The target is small nuclear ribonucleoprotein Sm D2.

Target sequence: MSTDPKIQCTVSLNRDLLNKPKSELTEYEVALVEEHELTAGPLSLLQTATRTHTQVLISCRNNRKLLARVKAFDRHCNMVLENVKEMWTEKPKGGKGRGVNKDRFISKMFLRGDSVILVLLS

Starting binder sequence: GEEEELEEEIRELEEKLRENKRLLKNLERMLERYEKRPSHYSEDRAGKRMIQEVIRMMKQFIKQLEEELKELRKNQ

Predicted starting complex, target first:
Amino acid sequence: MSTDPKIQCTVSLNRDLLNKPKSELTEYEVALVEEHELTAGPLSLLQTATRTHTQVLISCRNNRKLLARVKAFDRHCNMVLENVKEMWTEKPKGGKGRGVNKDRFISKMFLRGDSVILVLLS
Amino acid sequence: GEEEELEEEIRELEEKLRENKRLLKNLERMLERYEKRPSHYSEDRAGKRMIQEVIRMMKQFIKQLEEELKELRKNQ
């Protein structure tokens, strides 16, 4: 049986706080909103993956899928990735026949955050 | 000679095959975790589809490597 105290920053943050510009919030309220952003979105996945050295699966706007380890990232989801397996499908000219699946290995790469569609923690 | 080169090619394919099988196992575990989540949100469904697509691609890569390895072993 556990009666552990709640985490100081809760998952269900007040919507009014989330909808206000940060210039209208106290320093305490800004800290709560920033903690929420770290725990509830893609940045929390990237922080976890970087801390635990866990692979991520990334879908990119150029139809590439990346299976990689995140070495570093920023708040715009720009990433330095290591040990990247890049995978994609090439369609034959004229659209006849099945596409061909291809892959390549990239030891280290920079990925722009604006290319990222979805990030999944492996 | 040529026998030593063939043995090295086989070793390289075996290593690639082991690594791809390891990655596939990790992806299948990933899919299991995402299938246990409620699928009421579009992001969850897109994530599951993405994992499934990548699993299909990995199985095809593994099959191709197995066929190449089988062909090389015929020449030993």

All structures and binding effects described here are computed estimates, and none has been tested by experiment.

## Step 1: L23Q

What does L23Q do to binding of the target?

Prediction: Binding is greatly reduced.

Leu23, in the binder's first helix, rests against the target's Leu67. Glutamine gives up that contact and only grazes target Lys85. A polar amide is probably a poor substitute for leucine beside this hydrophobic strand residue. The starting design remains the current lead.

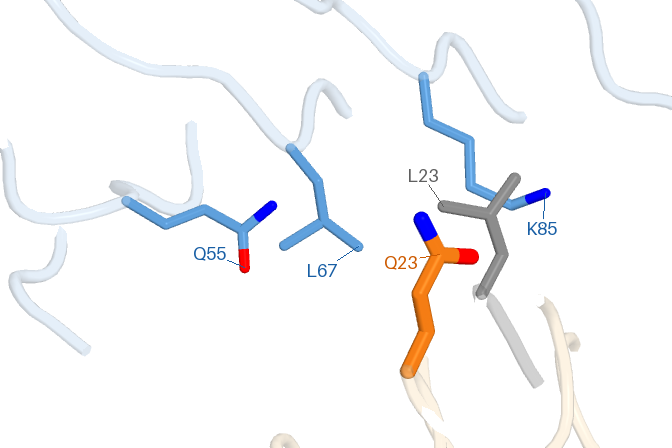
L23Q near target Gln55, Leu67 and Lys85, with the old side chain in gray, the new one in orange and target residues in blue. These views use one predicted model apiece and draw its polar contacts as dashes; the text follows the consensus of the predictions, so the two can differ.

## Step 2: M50N and E53G

Is complex formation favored or disfavored by M50N with E53G?

Prediction: Strongly disfavored.

In the binder's second helix, Met50 spreads across target Leu57, Ile58, Ser59, Lys65 and Leu118, while Glu53 forms a salt bridge with Lys65. The variant cannot be placed reliably on the target. Asparagine is shorter and more polar than methionine, and glycine removes the charge and tends to destabilize helices. Either could be responsible, and neither is kept.

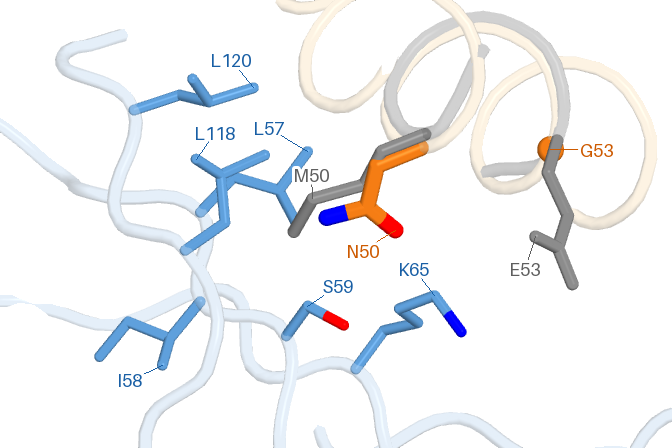
M50N and E53G overlaid on the earlier pose, near target Leu57, Ser59, Lys65 and Leu118.

## Step 3: M30H and A46L

Do M30H and A46L bring about stronger binding than the current lead's?

Prediction: No, binding weakens sharply.

The binder's Met30, in the first helix, lies against target Leu57, Leu120 and Ser122. Its Ala46, in the second, just reaches target Leu118. No dependable pose emerges for the variant. A rigid, polar histidine may suit the leucine patch badly, or the larger side chain at 46 may crowd it. Both replacements are dropped.

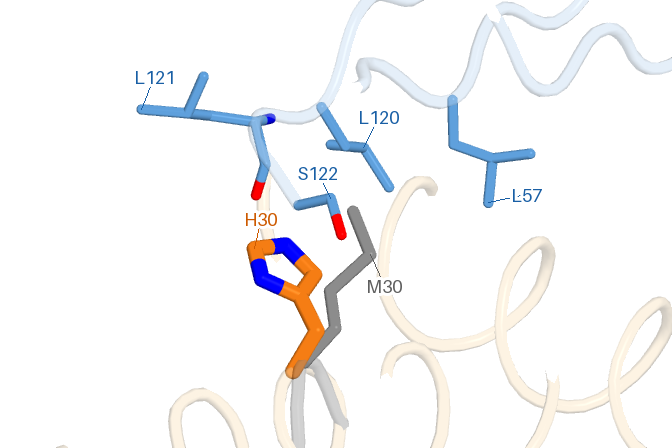
M30H overlaid on the earlier pose, near target Leu57, Leu120, Leu121 and Ser122.

## Step 4: E43I and F61I

Should the variant with E43I and F61I bind worse than the current lead?

Prediction: No, it should bind better.

Both positions are in the binder's second helix. Glu43 makes no lasting target contact, whereas isoleucine there packs against target Val11 and Leu118. Phe61 touches target Lys85, Met87, Asn101, Lys102 and Asp103; the smaller isoleucine keeps only Asn101 and Asp103, and the binder shifts its pose. The added hydrophobic packing at 43 is a plausible source of the gain, though the replacements are not tested separately. This variant becomes the current lead.

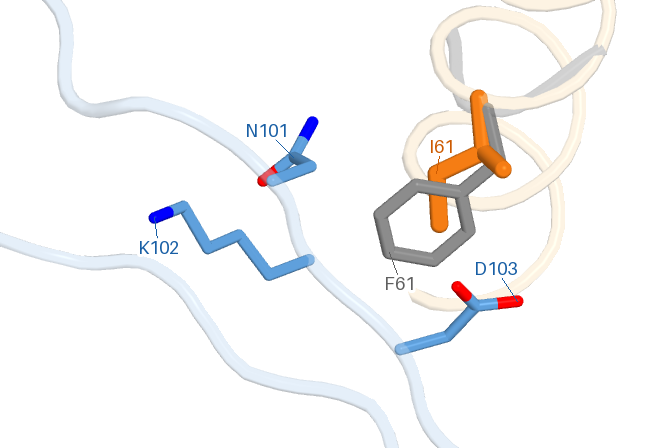
F61I near target Asn101, Lys102 and Asp103, with the earlier binder overlaid on the new pose.

## Step 5: S42R

How does S42R change affinity for the target?

Prediction: It probably leaves it unchanged.

The binder's Ser42, early in the second helix, touches the target's Glu35 and hydrogen-bonds to it through the backbone. Arginine makes no persistent contact, despite having the opposite charge to glutamate. The serine contact therefore seems dispensable. The current lead stays as it is.

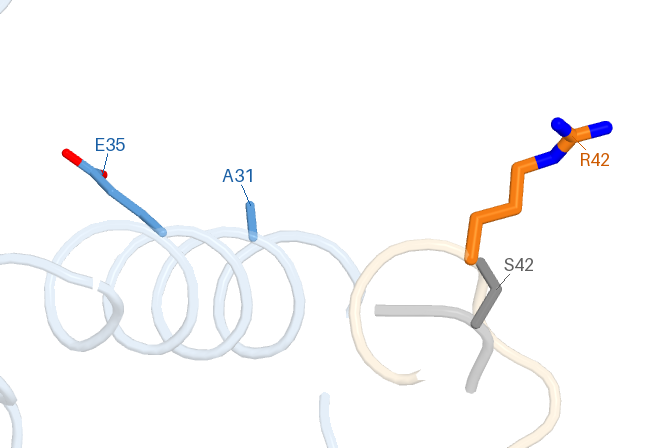
S42R near target Ala31 and Glu35.

## Step 6: R37L and Q52R

Is the variant with R37L and Q52R a stronger binder than the current lead?

Prediction: Yes, stronger.

Arg37, in the loop between the binder's helices, brushes target Ile7 and Cys9, while Gln52 in the second helix has no regular partner on the target. Neither new side chain holds a contact in this model, so direct contacts do not explain the gain. Elsewhere, binder Tyr34 acquires a hydrogen bond to the backbone of target Leu121, which may contribute. Both replacements are carried forward.

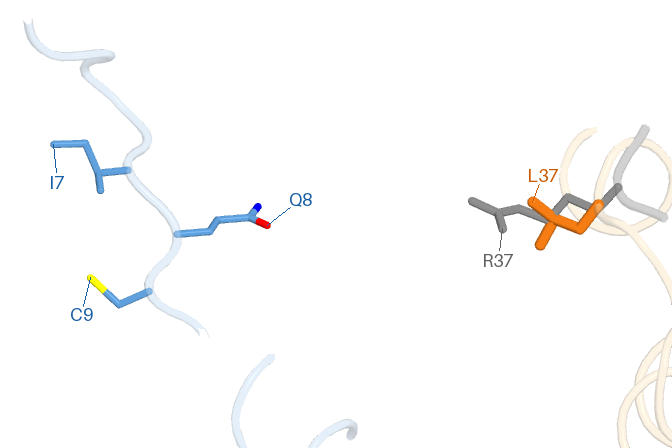
R37L near target Ile7, Gln8 and Cys9.

## Step 7: N20Q and R33Q

What is the consequence of N20Q and R33Q for binding?

Prediction: Binding is much reduced.

In the binder's first helix, Asn20 hydrogen-bonds to target Lys85 and Asp103, and Arg33 to the backbone of Ser122, the last residue of the target chain. Gln20 keeps only the Lys85 bond, and Gln33 loses hold of the target. Binder Met30 also leaves Leu57 and Ile61 leaves Lys102, although Met58 gains contact with Lys85. The lost hydrogen bonds may have helped seat the helix. Neither replacement is kept.

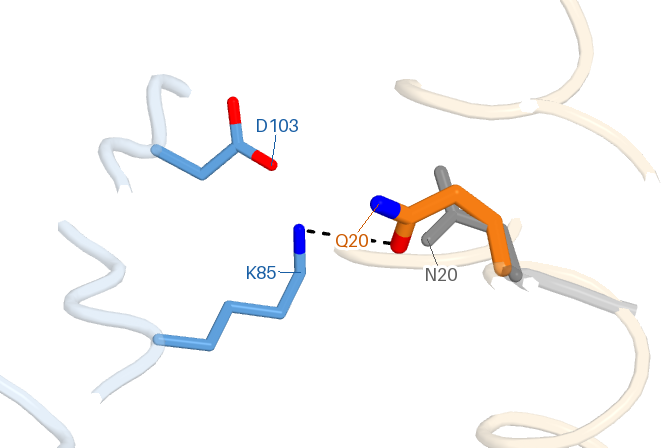
N20Q near target Lys85 and Asp103, with the earlier binder overlaid on the variant's pose.

## Step 8: M30Q and V54Q

Do M30Q and V54Q favor or disfavor the complex?

Prediction: They disfavor it heavily.

The binder's Met30 covers target Leu57, Leu120 and Ser122, while Val54, in the second helix, sits against Leu57, Lys65 and Met87. With glutamine at both positions, the model finds no convincing placement. Burying amides on this largely nonpolar surface is probably costly, though the share of each is unknown. The current lead is retained.

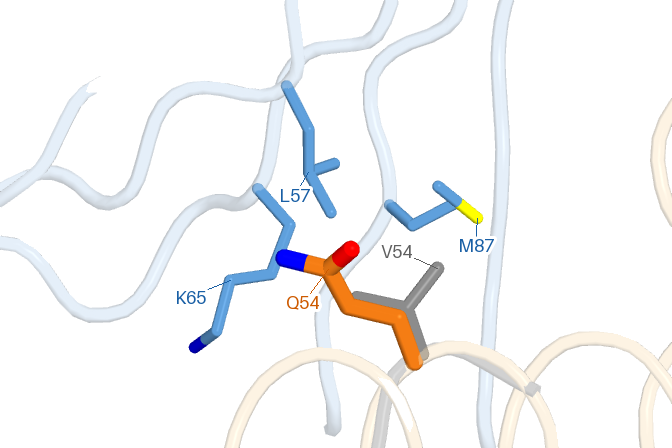
V54Q overlaid on the earlier pose, near target Leu57, Lys65 and Met87.

## Step 9: R33A and I61V

Does combining R33A with I61V strengthen binding relative to the current lead?

Prediction: No, it weakens binding greatly.

Alanine cannot make the hydrogen bond from binder Arg33 to the backbone of target Ser122. At 61, isoleucine reaches target Asn101, Lys102 and Asp103, but the shorter valine reaches only Asp103. A new contact between binder Met30 and target Leu121 apparently fails to compensate. As in step 7, losing Arg33 accompanies a large drop, but again alongside another replacement. The variant is set aside.

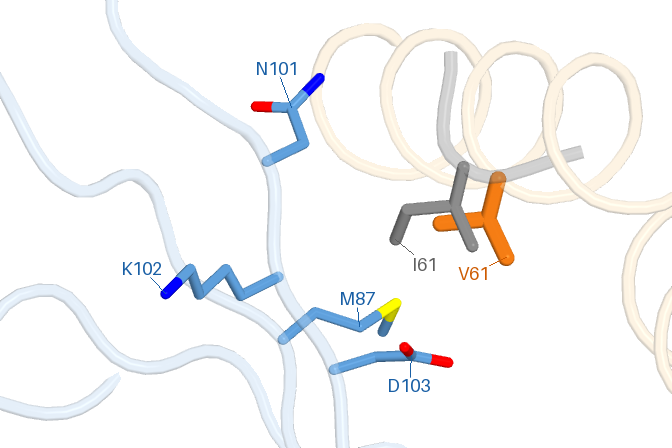
I61V near target Met87, Asn101, Lys102 and Asp103.

## Step 10: M50I and I61Y

Would M50I and I61Y make the binder worse than the current lead?

Prediction: Yes, far worse.

The binder's Met50 fits against target Leu57, Ile58, Ser59, Lys65 and Leu118, and Ile61 against Asn101, Lys102 and Asp103. The variant's pose is too uncertain to assign contacts. Isoleucine branches close to the backbone and may not fit where methionine does. Tyrosine may also be awkward in this pose, although the starting design accommodates an aromatic ring at 61. Neither is carried forward.

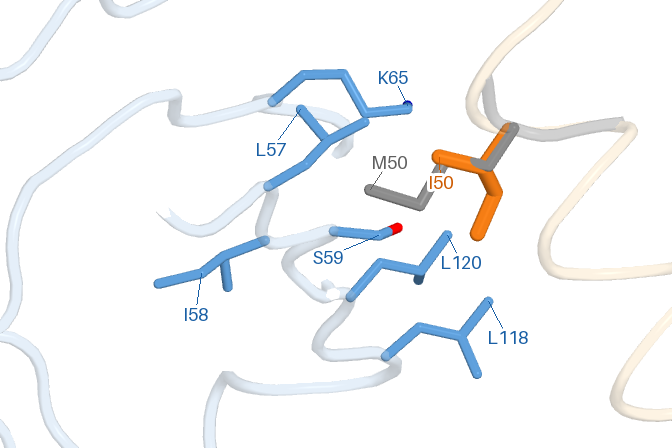
M50I overlaid on the earlier pose, near target Leu57, Ser59, Lys65, Leu118 and Leu120.

## Step 11: Q60D

What does Q60D do to affinity for the target?

Prediction: It probably raises it.

Gln60, in the binder's second helix, both packs against and hydrogen-bonds to target Asn101. Aspartate keeps the hydrogen bond without the packing. No new contact accounts for the gain, though a short, charged side chain may be a better acceptor for this bond. The variant becomes the current lead.

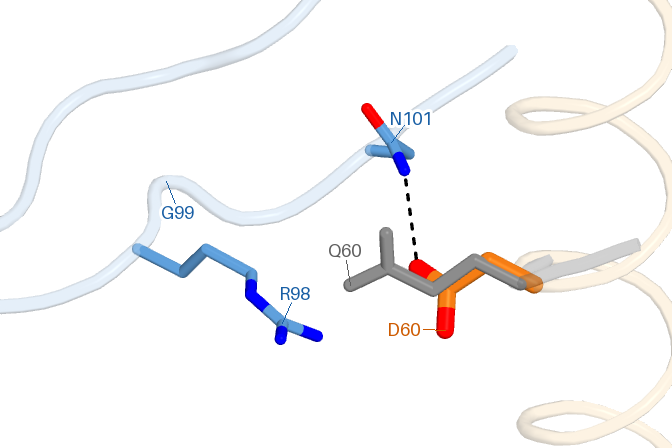
Q60D near target Arg98, Gly99 and Asn101.

## Step 12: N20D and S42A

Do N20D and S42A give a stronger binder than the current lead?

Prediction: No, a roughly equivalent one.

The binder's Asn20 hydrogen-bonds to target Lys85 and Asp103. Aspartate forms a salt bridge with Lys85 but puts a negative charge beside Asp103, so attraction and repulsion may cancel. Binder Lys16 also comes near the like-charged Lys85, Met58 gains packing on Lys85, and Ile61 loses Lys102. Position 42 holds no contact here as serine or alanine. The replacements are not adopted.

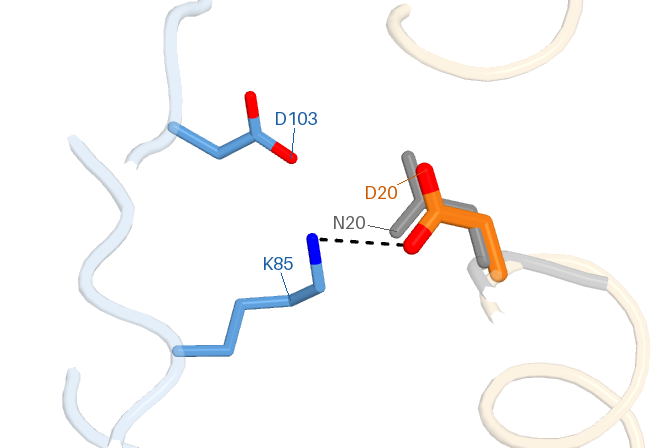
N20D near target Lys85 and Asp103.

## Step 13: E35Q

What effect does E35Q have on binding?

Prediction: Binding is essentially unaltered.

The binder's own Glu35, late in the first helix, does not engage the target, and neither does glutamine. Removing this charge seems to matter little, and the current lead stands.

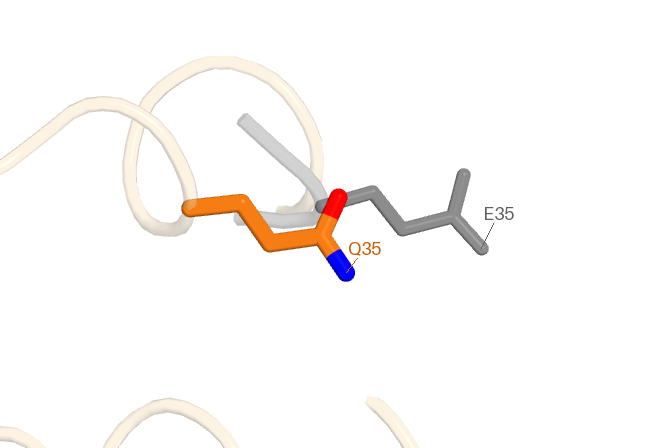
E35Q, with no target residue close enough to draw.

## Step 14: G1S and M50L

Is complex formation helped or hindered by G1S with M50L?

Prediction: Neither; it is about the same.

The binder's first residue stays clear of the target as glycine or serine. At 50, leucine keeps methionine's contacts with target Leu57, Ser59, Lys65 and Leu118 but loses Ile58 and Leu120. Binder Leu27 takes over from Leu23 against target Leu67. Leucine, hydrophobic and branched further out than isoleucine, apparently fills enough of the site. The current lead keeps Gly1 and Met50.

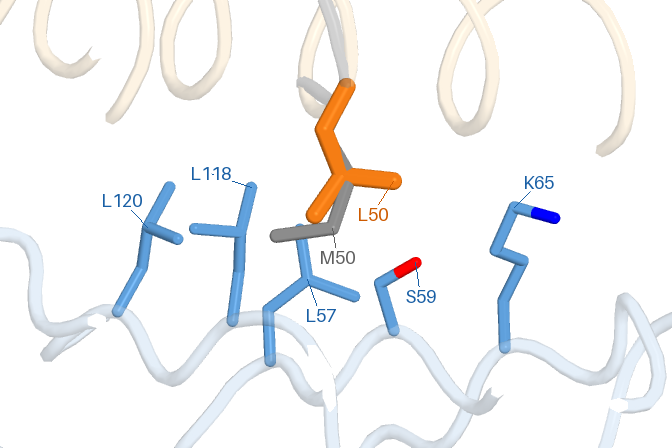
M50L near target Leu57, Ser59, Lys65, Leu118 and Leu120, with the earlier binder overlaid on the variant's pose.

## Step 15: K74A

Does K74A produce tighter binding than the current lead's?

Prediction: No, binding roughly matches it.

Lys74 sits near the far end of the binder's second helix. Neither lysine nor alanine contacts the target there, which probably explains the lack of effect. Lys74 stays.

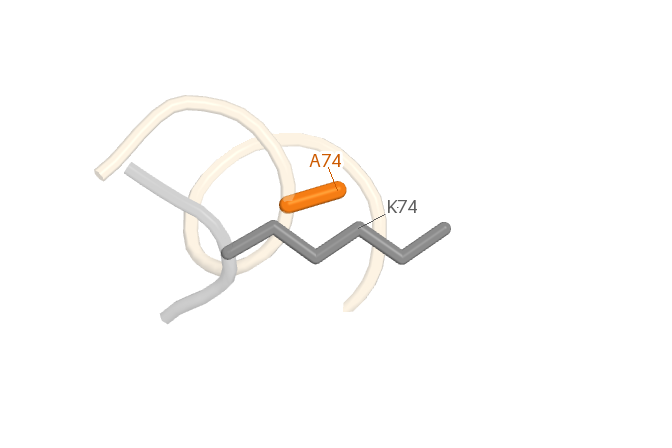
K74A, with no target residue near enough to show.

## Step 16: Y41L and M50L

Should the variant with Y41L and M50L bind less well than the current lead?

Prediction: No, about equally well.

Tyr41, in the binder's loop, has no stable target contact, and leucine there only skims target Glu35 and Thr39. Leu50 holds target Leu57, Ser59 and Lys65 but gives up methionine's contacts with Ile58, Leu118 and Leu120. Binder Leu27 again replaces Leu23 against Leu67, perhaps offsetting the loss. Neither replacement is taken up.

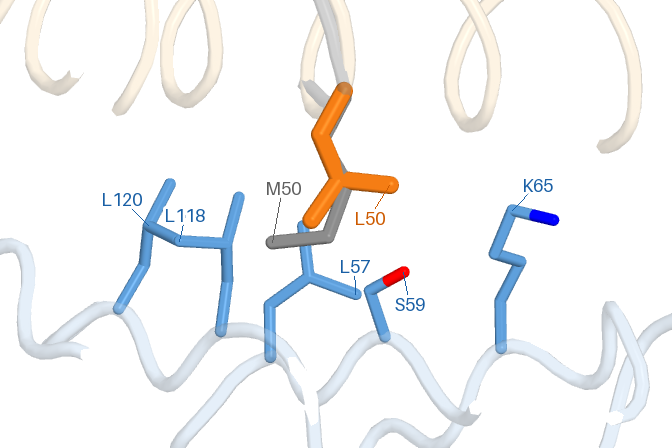
M50L beside target Leu57, Ser59, Lys65, Leu118 and Leu120, with the earlier binder superposed on the variant's pose.

## Step 17: K36A and M50L

How do K36A and M50L affect affinity?

Prediction: They probably leave it unchanged.

Position 36, at the end of the binder's first helix, does not engage the target as lysine or alanine. Leu50 again trades methionine's broad footprint for just target Leu57, Ser59 and Lys65, while binder Leu27 relieves Leu23 at Leu67. The site appears to tolerate leucine without rewarding it. The current lead is unchanged.

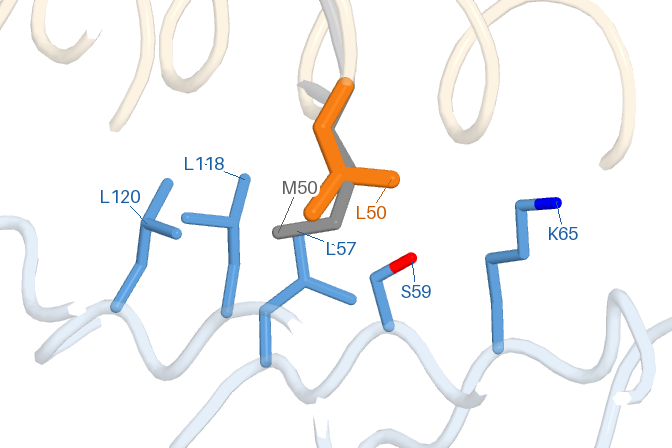
M50L and target Leu57, Ser59, Lys65, Leu118 and Leu120, with the earlier binder placed on the variant's pose.

## What the predictions favor

The best design overall comes from step 11 and carries R37L, E43I, Q52R, Q60D and F61I. It is predicted to bind far better than the starting design, with a confidently modeled interface.

Final binder sequence: GEEEELEEEIRELEEKLRENKRLLKNLERMLERYEKLPSHYSIDRAGKRMIREVIRMMKDIIKQLEEELKELRKNQ

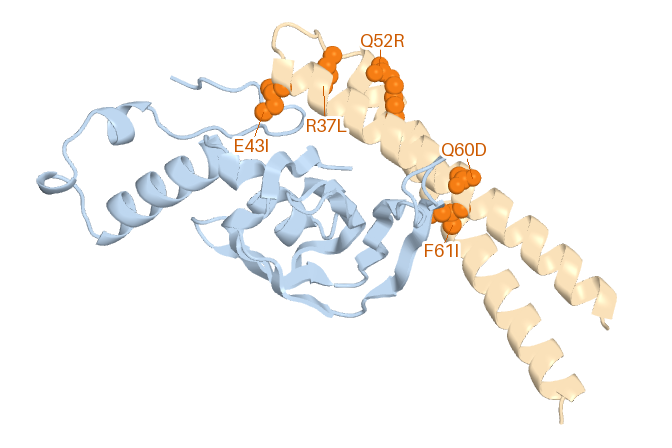
The final complex, with the target in pale blue, the binder in pale orange and side chains that differ from the start as orange spheres.

The predictions favor hydrophobic side chains against the target's strands. Binder Met30, Tyr34, Ile43, Met50, Ile51 and Val54 cover the patch of Leu57, Leu118 and Leu120, with leucine also tolerated at 50. Leu23 meets target Leu67, Met57 and Met58 meet Met87, and Ile61 lies along Asn101 to Asp103. In the final model, Leu37 also reaches target Ile7.

Around this core, the models favor hydrogen bonds: binder Asn20 to Lys85 and Asp103, Asp60 to Asn101, Gln64 to the Asn101 backbone, and Arg33 and Tyr34 to the backbone at the target's end. The replacements tried at binder positions 1, 35, 36, 41, 42 and 74 make little predicted difference.

The clearest thing to avoid is glutamine at 23. Polar residues at 30, 50 or 54, leucine at 46, isoleucine at 50, glycine at 53, glutamine at 20, valine or tyrosine at 61, and loss of Arg33 also call for caution, although each appears only in a paired replacement predicted to bind much worse.